Substitutions in a minibinder directed at Arabidopsis CDSP32

This site asks one small protein to match two kinds of surface: a charged patch where glutamates lie among lysines, and a set of loops offering nonpolar side chains and exposed backbone. The target is the chloroplastic thioredoxin-like protein CDSP32 of Arabidopsis thaliana, and the binder has 69 residues. All structures and binding outcomes given here are computed, not measured.

Target sequence: AGAASPGKVGTPPANDEKVQKIHSGEEFDVALKNAKSKLVVAEFATSKSDQSNKIYPFMVELSRTCNDVVFLLVMGDESDKTRELCRREKIEKVPHFSFYKSMEKIHEEEGIEPDQLMGDVLYYGDNHSAVVQLHGRPDVEKLIDENRTGGKLIVLDVGLKHCGPCVKVYPTVLKLSRSMSETVVFARMNGDENDSCMEFLKDMNVIEVPTFLFIRDGEIRGRYVGSGKGELIGEILRYSGVRVTY

Starting binder: SLEELLARLDEKRRYYKSELRALKAYSRASAVMSVKDVLELLRLIEIVKTYKEMMEIVAEMIREQRKRQ

The two are predicted to dock like this:
């Protein structure tokens, strides 16, 4: 009973069957094509990398909970074919995560922690729960008009795609969008999506991200600049007028 | 030579990739980021991508040159 590497054999993630193992550049390219418009998350790893072994179980868990995302594993020390794929993809440090949509790489990360991986998968994926995706000022105006009456608070998450803290807080935003849907409307805008979004950020004097705008009865009531979960929840309750009473 | 050009492109790609890594590390460690700094991330991402694309073109030219010989 050899002393197998703890992350390699002794504690394998249960049911990693949803992670597709890729053994060549040809298999990689076919996998990207077969995914069509779904987010593809490809981990490049080696068997001797402690960091690769530590993060893989978290990717396996995400593969079981994010059914709309295709997860791939490339073991770069497995064969000449996987070594060549890593060279082709310019993999310099492992674990390396590459993110694709419609066969185009949209994002990549090296040496990230599980929270960041989860944030990236949810942020770049297609399942945004009840969070309304806004693509310019007309969308913002429409959302405000739709909620001018009825007493719901709008929480508008203003960020940028490549902002680390924006990505890391997004799982919290998604969770809150589900749990507070009766009293709060959550929306998201990424300023780097297009010129209309960037002009909105400028018009609202957003100089740091993430910025959460609190809108009720057609008026912006305040903002919170930060990525703290507790602080965000506290500000939401404050602007919604919800207090714990007897 | 095309081989020299490829090496120079790779040198530039590596330079900007190093800058990108530093800014990404800062981003991961931050509770907020200025919009200006995130736009610099975007700029660096596009620069690295462009050098990679140019390297792919030059590599194909080298392969075609070798086939003709």
């Amino acid at each position: 009973a050899g002393a197998a590497s703890p992350g390699k054999v002794g504690t394998p993630p249960a049911n990693d069957e949803k992670v597709q193992k890729i053994h060549s550049g040809e298999e990689f390219d076919v996998a990207l094509k077969n995914a069509k418009s779904k987010l593809v998350v490809a981990e490049f790893a080696t068997s001797k990398s402690d960091q690769s072994n530590k993060i893989y179980p978290f990717m396996v868990e995400l593969s079981r909970t994010c059914n709309d995302v295709v997860f791939l594993l490339v073991m770069g020390d497995e064969s000449d074919k996987t070594r060549e794929l890593c060279r082709r993809e310019k993999i310099e440090k492992v674990p390396h995560f590459s993110f694709y949509k419609s066969m185009e790489k949209i994002h990549e990360e090296e040496g990230i922690e599980p929270d960041q991986l989860m944030g990236d998968v949810l942020y770049y994926g297609d399942n945004h729960s009840a969070v309304v995706q806004l693509h310019g000022r007309p969308d913002v105006e429409k959302l405000i008009d739709e909620n001018r009456t009825g007493g719901k608070l709008i929480v508008l998450d203003v960020g940028l795609k490549h902002c680390g803290p924006c990505v890391k807080v997004y799982p919290t935003v998604l969770k809150l969008s589900r749990s507070m849907s009766e009293t709060v409307v959550f929306a998201r805008m990424n300023g780097d999506e297009n010129d209309s979004c960037m002009e909105f950020l400028k018009d609202m004097n957003v100089i740091e991200v993430p910025t959460f705008l609190f809108i009720r009865d057609g008026e912006i009531r305040g903002r919170y600049v930060g990525s703290g979960k507790g602080e965000l929840i506290g500000e939401i309750l404050r602007y919604s007028g919800v207090r714990v009473t007897y | 030579s095309l081989e020299e050009l490829l090496a120079r492109l790779d040198e530039k790609r590596r330079y900007y990739k190093s800058e990108l890594r530093a800014l990404k590390a800062y981003s991961r460690a931050s509770a907020v980021m200025s919009v200006k700094d995130v736009l610099e991330l975007l700029r660096l991402i596009e620069i690295v991508k462009t050098y990679k694309e140019m390297m792919e073109i030059v590599a194909e030219m080298i392969r075609e040159q070798r086939k003709r010989q």

The binder presents two helices and their connecting loop. Basic residues on helix 1 pair with target glutamates, while binder Met33 and Val35 form backbone hydrogen bonds with target Val209 and Ile207. All substitutions are in the binder, and each variant is made from and compared with the template, the best design so far.

(1) The Lys52Asp variant has predicted binding on par with that of the template. On helix 2, aspartate still rests against target Lys90 and removes a positive charge from beside target Lys105. Relieving that apparent repulsion brings no clear benefit, and the template stands.

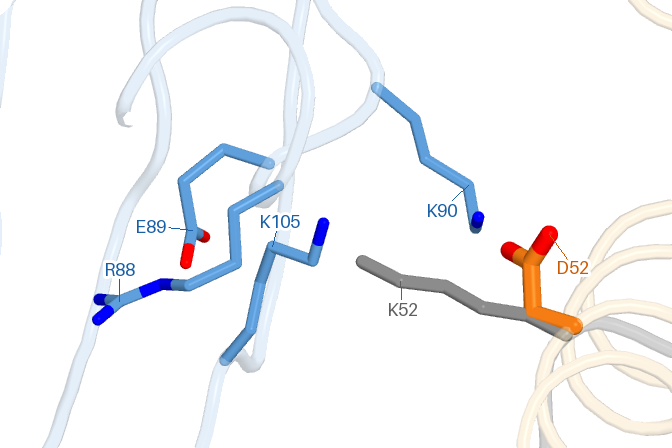
Lys52Asp near target Lys90 and Lys105, with the old side chain gray, the new one orange and target residues blue. Only one of the repeated predictions is pictured each time, with dashes for its possible hydrogen bonds; a bond that most other predictions lack is treated as absent in the text.

(2) In this binder, Ser34Thr/Leu42Ser boosts predicted binding. Before and after, loop residue 34 only grazes target Ile207 and Glu208, as helix 2 residue 42 does target His162 and Asp192. These contacts do not explain the gain or assign it to either substitution. Both enter the template.

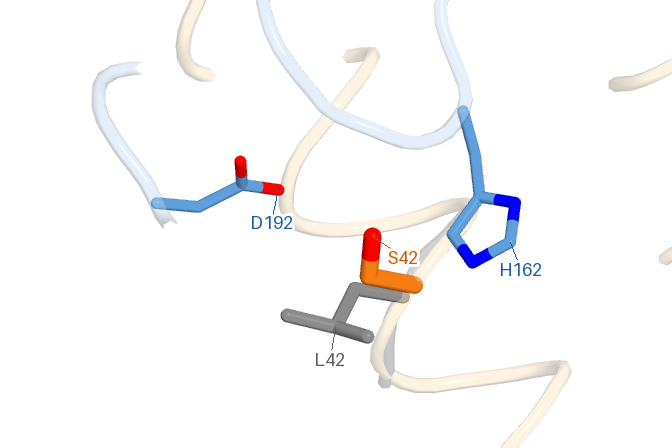
Leu42Ser beside target His162 and Asp192.

(3) With Val38Gly, binding is expected to increase slightly. Valine on helix 2 lies against target Leu160, His162 and Cys163, whereas glycine hardly reaches the first two. Binder Met33 now meets target Cys163, and binder Val35 exchanges target Leu160 for Leu201, so removing bulk may let neighbors settle. Gly38 is carried forward.

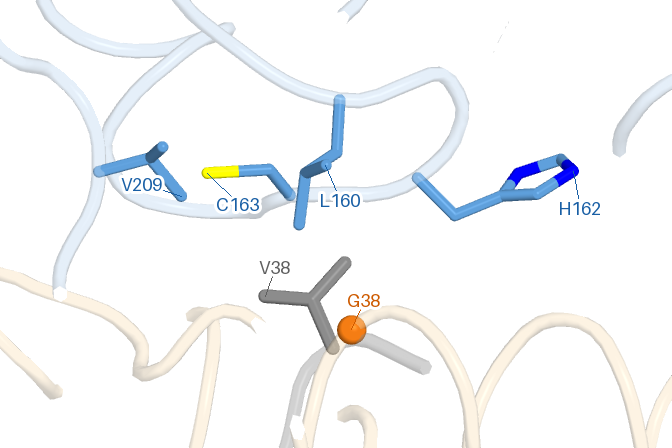
Val38Gly with target Leu160, His162, Cys163 and Val209.

(4) Put simply, Lys17Gln/Glu56Asp leaves the modelled binder sticking about as before. Position 17 on helix 1 loses its salt bridge to target Glu108, while position 56 on helix 2 gains one to target Lys90. The two effects may cancel, and neither substitution is kept.

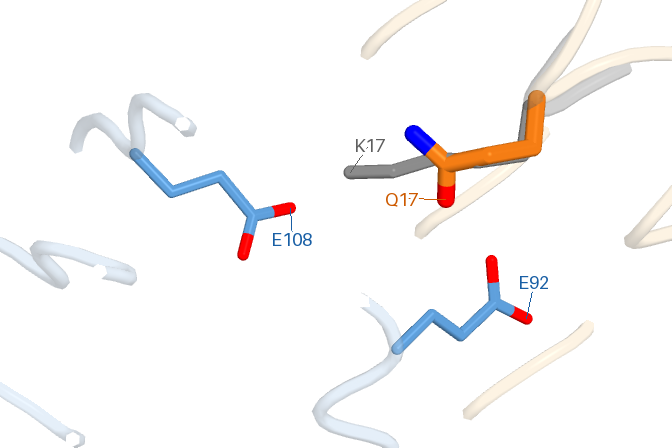
Lys17Gln with target Glu92 and Glu108.

(5) The Arg13Lys/Val32Thr form is predicted to grip the target about as tightly as the template. On helix 1, lysine fails to retain arginine's salt bridge to target Glu92. In the loop, threonine keeps valine's packing against target Glu208 and Val225, loses that against Gly226, and adds a hydrogen bond to Glu208, perhaps in compensation. The template is unchanged.

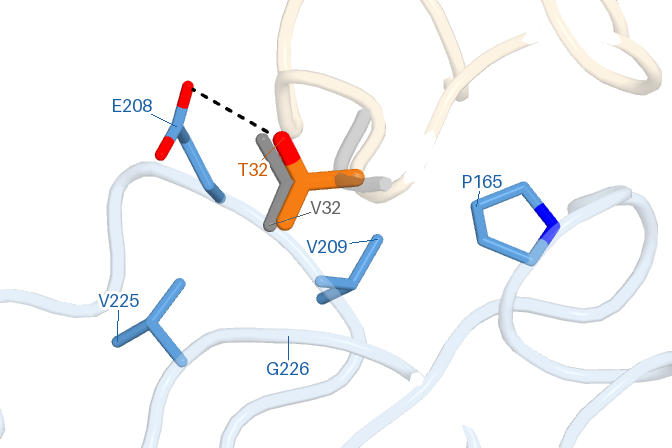
Val32Thr among target Glu208, Val225 and Gly226.

(6) For Met33Leu/Ser42Met, computed binding is comparable to that of the template. Leucine in the loop reproduces methionine's nonpolar contacts with target Cys163 and Pro165 and its backbone bond to Val209. Binder Met42 reaches target Lys161 and His162, but binder Ala31 loses its bond to the backbone of target Ser227. The pair is not adopted.

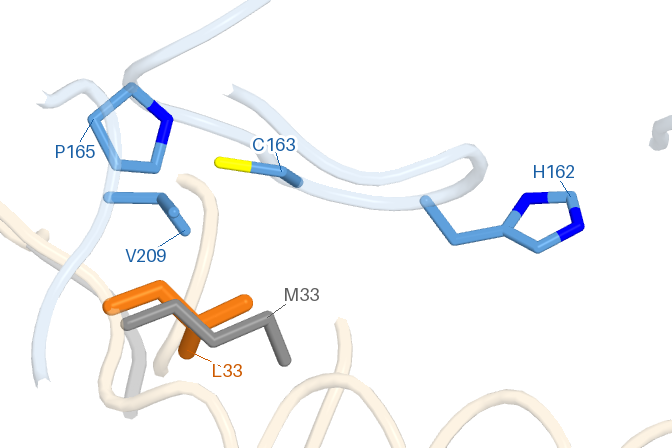
Met33Leu with target Cys163, Pro165 and Val209.

(7) Lys24Tyr/Ala31Tyr does not appreciably alter predicted binding. Tyr24 on helix 1 retains a hydrogen bond to the backbone of target Glu108 and adds one to His107. Tyr31 in the loop gains a bond to target Tyr224 and lies over Gly226 and Ser227. Binder Arg13 and Lys17, however, lose their salt bridges to target Glu92 and Glu108, possibly offsetting these additions. Neither tyrosine is retained.

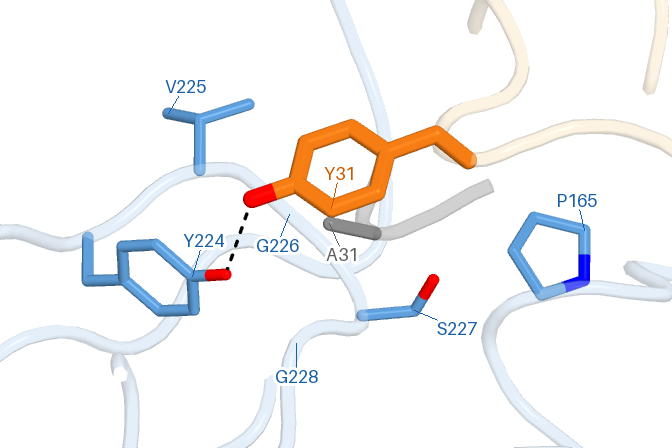
Ala31Tyr alongside target Tyr224, Gly226 and Ser227.

(8) Once Ser42Leu/Lys49His is introduced, binding is expected to stay level. The restored leucine, like serine, merely brushes target His162 and Asp192, and position 49 on helix 2 gives up a salt bridge to target Glu104. Neither Ser42 nor that bridge seems essential, which hints that Thr34 matters in variant 2. The template stays.

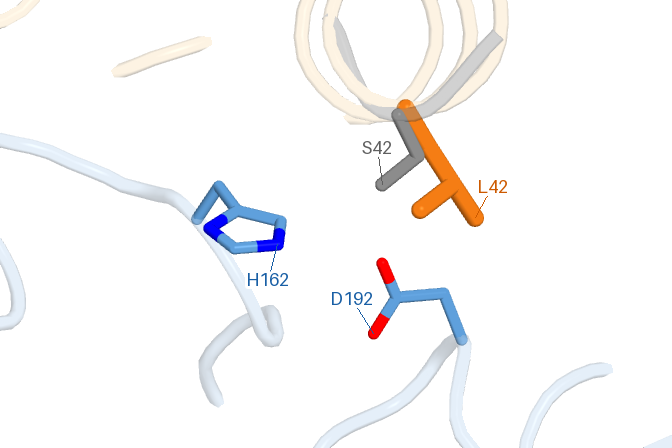
Ser42Leu beside target His162 and Asp192.

(9) Arg13Asp/Lys52Tyr makes the binder stick far less tightly in the prediction. Aspartate loses arginine's contacts with target Lys90 and Glu92. Tyrosine stays against target Lys90 but trades a salt bridge to Glu108 for a hydrogen bond to the Arg88 backbone. Binder Lys17 and Arg21 also lose their salt bridges. Reversing a charge that faces glutamates plausibly disrupts the network, although neither substitution is tested alone. Both are discarded.

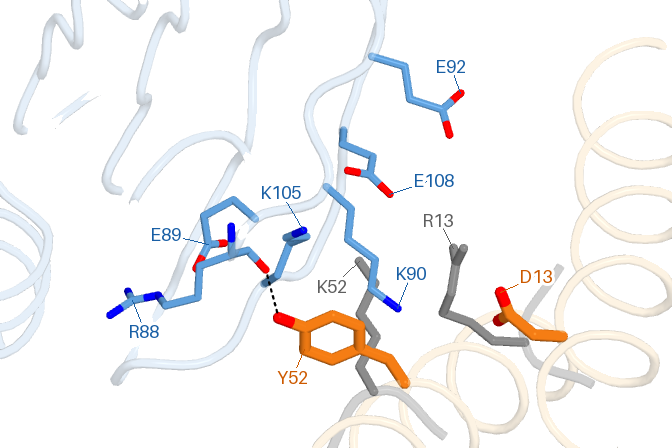
Arg13Asp and Lys52Tyr with target Arg88, Lys90, Glu92 and Glu108.

(10) The Thr34Leu/Ser42Leu form has a much looser predicted grip. Binder residue 34 remains marginal to the interface, Leu42 settles against target Lys161, His162 and Asp192, and the bridges from binder Arg13 and Lys17 to target Glu92 and Glu108 disappear. Because variant 8 tolerates Leu42, suspicion falls on Leu34 or the combination, though local contacts offer no explanation. The template is retained.

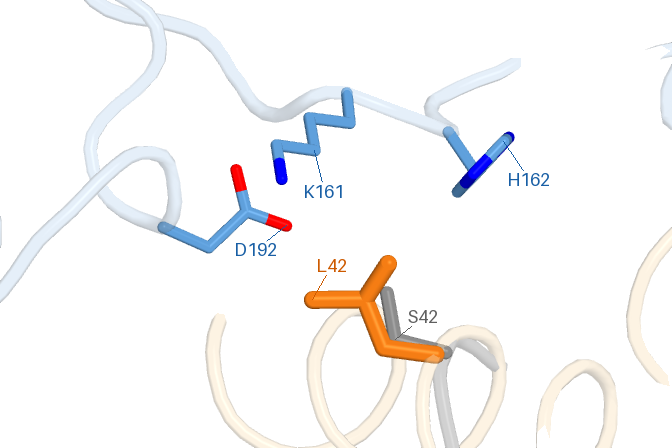
Ser42Leu near target Lys161, His162 and Asp192, with the old binder superposed on the new pose.

(11) For Lys24Asp/Val32Trp, modelled binding roughly matches the template's. Aspartate forfeits the hydrogen bond to target Glu108 and sits near the like charge of Glu109. Tryptophan contacts target Glu208 and Val225, as valine does, but not Gly226. Both positions appear permissive, and neither substitution is taken up.

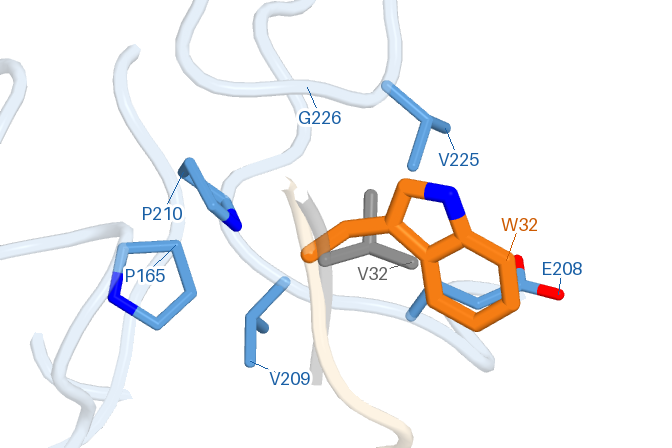
Val32Trp among target Glu208, Val225 and Gly226.

(12) Here Met33Leu/Lys52Trp strengthens predicted binding. Leucine again preserves the loop contacts. Tryptophan lies against target Lys90, without lysine's repulsion from Lys105 or its bridge to Glu108, and binder Glu56 gains a salt bridge to target Lys90. Variant 6 shows no gain with Leu33, so position 52 or the pairing may be responsible, but neither is isolated. Both join the template.

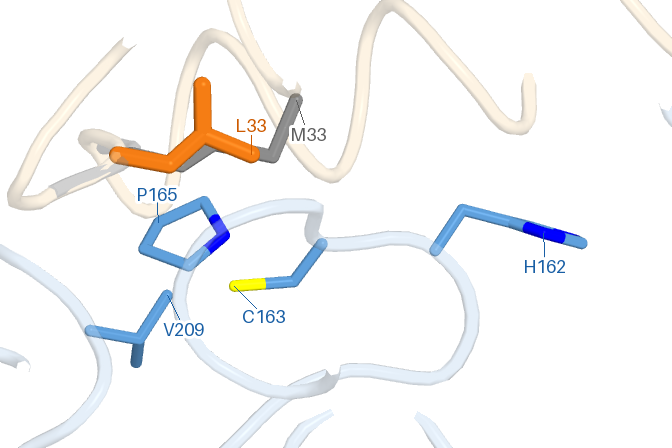
Met33Leu with target His162, Cys163, Pro165 and Val209.

(13) With Trp52Gln, binding is expected to remain about level. Glutamine also leans on target Lys90, and binder Lys17 recovers its bridge to target Glu108. An aromatic ring therefore seems unnecessary here. The template keeps Trp52.

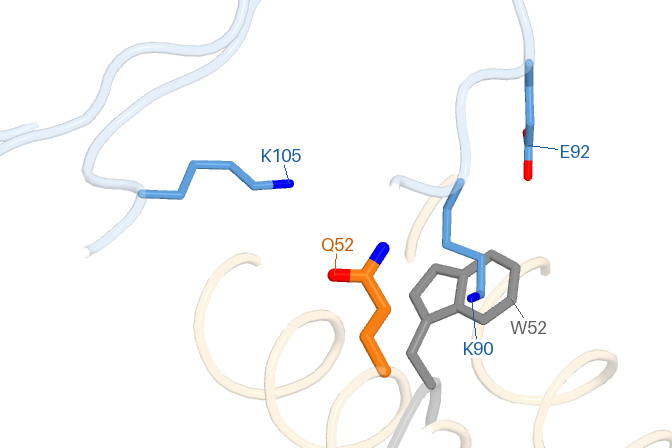
Trp52Gln near target Lys90, Glu92 and Lys105.

(14) In short, Arg28Asn/Val35Met is predicted to make the binder stick far less tightly. On helix 1, asparagine loses arginine's salt bridge to target Glu109 and its contact with Gln116. At the start of helix 2, methionine keeps the backbone bond to target Ile207 but leaves Val206 for Leu160 and Met198. Bridges from binder Arg13 and Arg21 to target Glu92 and Glu110, respectively, also break. Lost charge, added bulk or both could be responsible, and the pair is rejected.

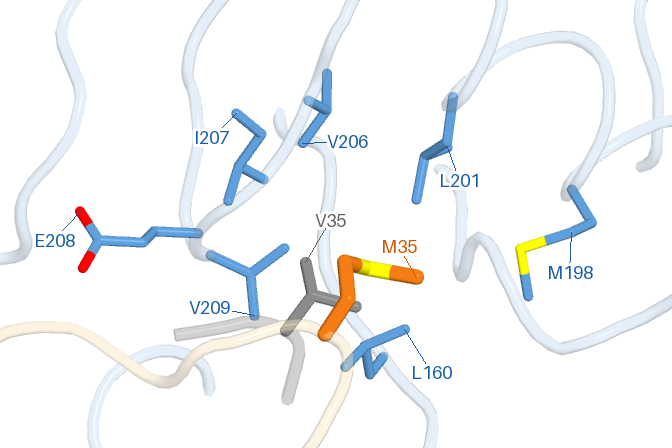
Val35Met among target Leu160, Met198, Leu201, Val206 and Ile207.

The best design is variant 12, which carries Met33Leu/Ser34Thr/Val38Gly/Leu42Ser/Lys52Trp. Its predicted binding is far better than that of the starting binder, and its interface is modelled with confidence.

Final binder: SLEELLARLDEKRRYYKSELRALKAYSRASAVLTVKDGLELSRLIEIVKTYWEMMEIVAEMIREQRKRQ

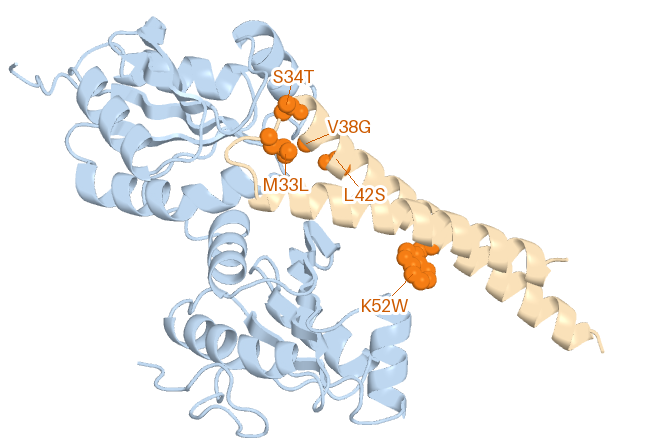
The final complex, with the target pale blue, the binder pale orange and side chains that differ from the start as orange spheres.

At the charged patch, the predictions favor arginines at binder positions 13, 21 and 28, facing target Glu92, Glu109 and Glu110. Individual salt bridges can be spared, but every large setback involves losing more than one. Target Lys90 is well matched by binder Glu56 and a neutral side chain at 52, either tryptophan or glutamine.

At the target's loops, they favor backbone hydrogen bonds from binder residues 31, 33 and 35, with leucine or methionine at 33, threonine at 34, compact valine at 35 and, slightly, glycine at 38. Nonpolar binder Leu41 and Ile45, never varied, cover target His162, while positions 24, 31, 32 and 42 appear to accept diverse side chains. The substitutions to avoid are Arg13Asp, Thr34Leu, Arg28Asn and Val35Met, with the caution that each is assessed only as part of a pair.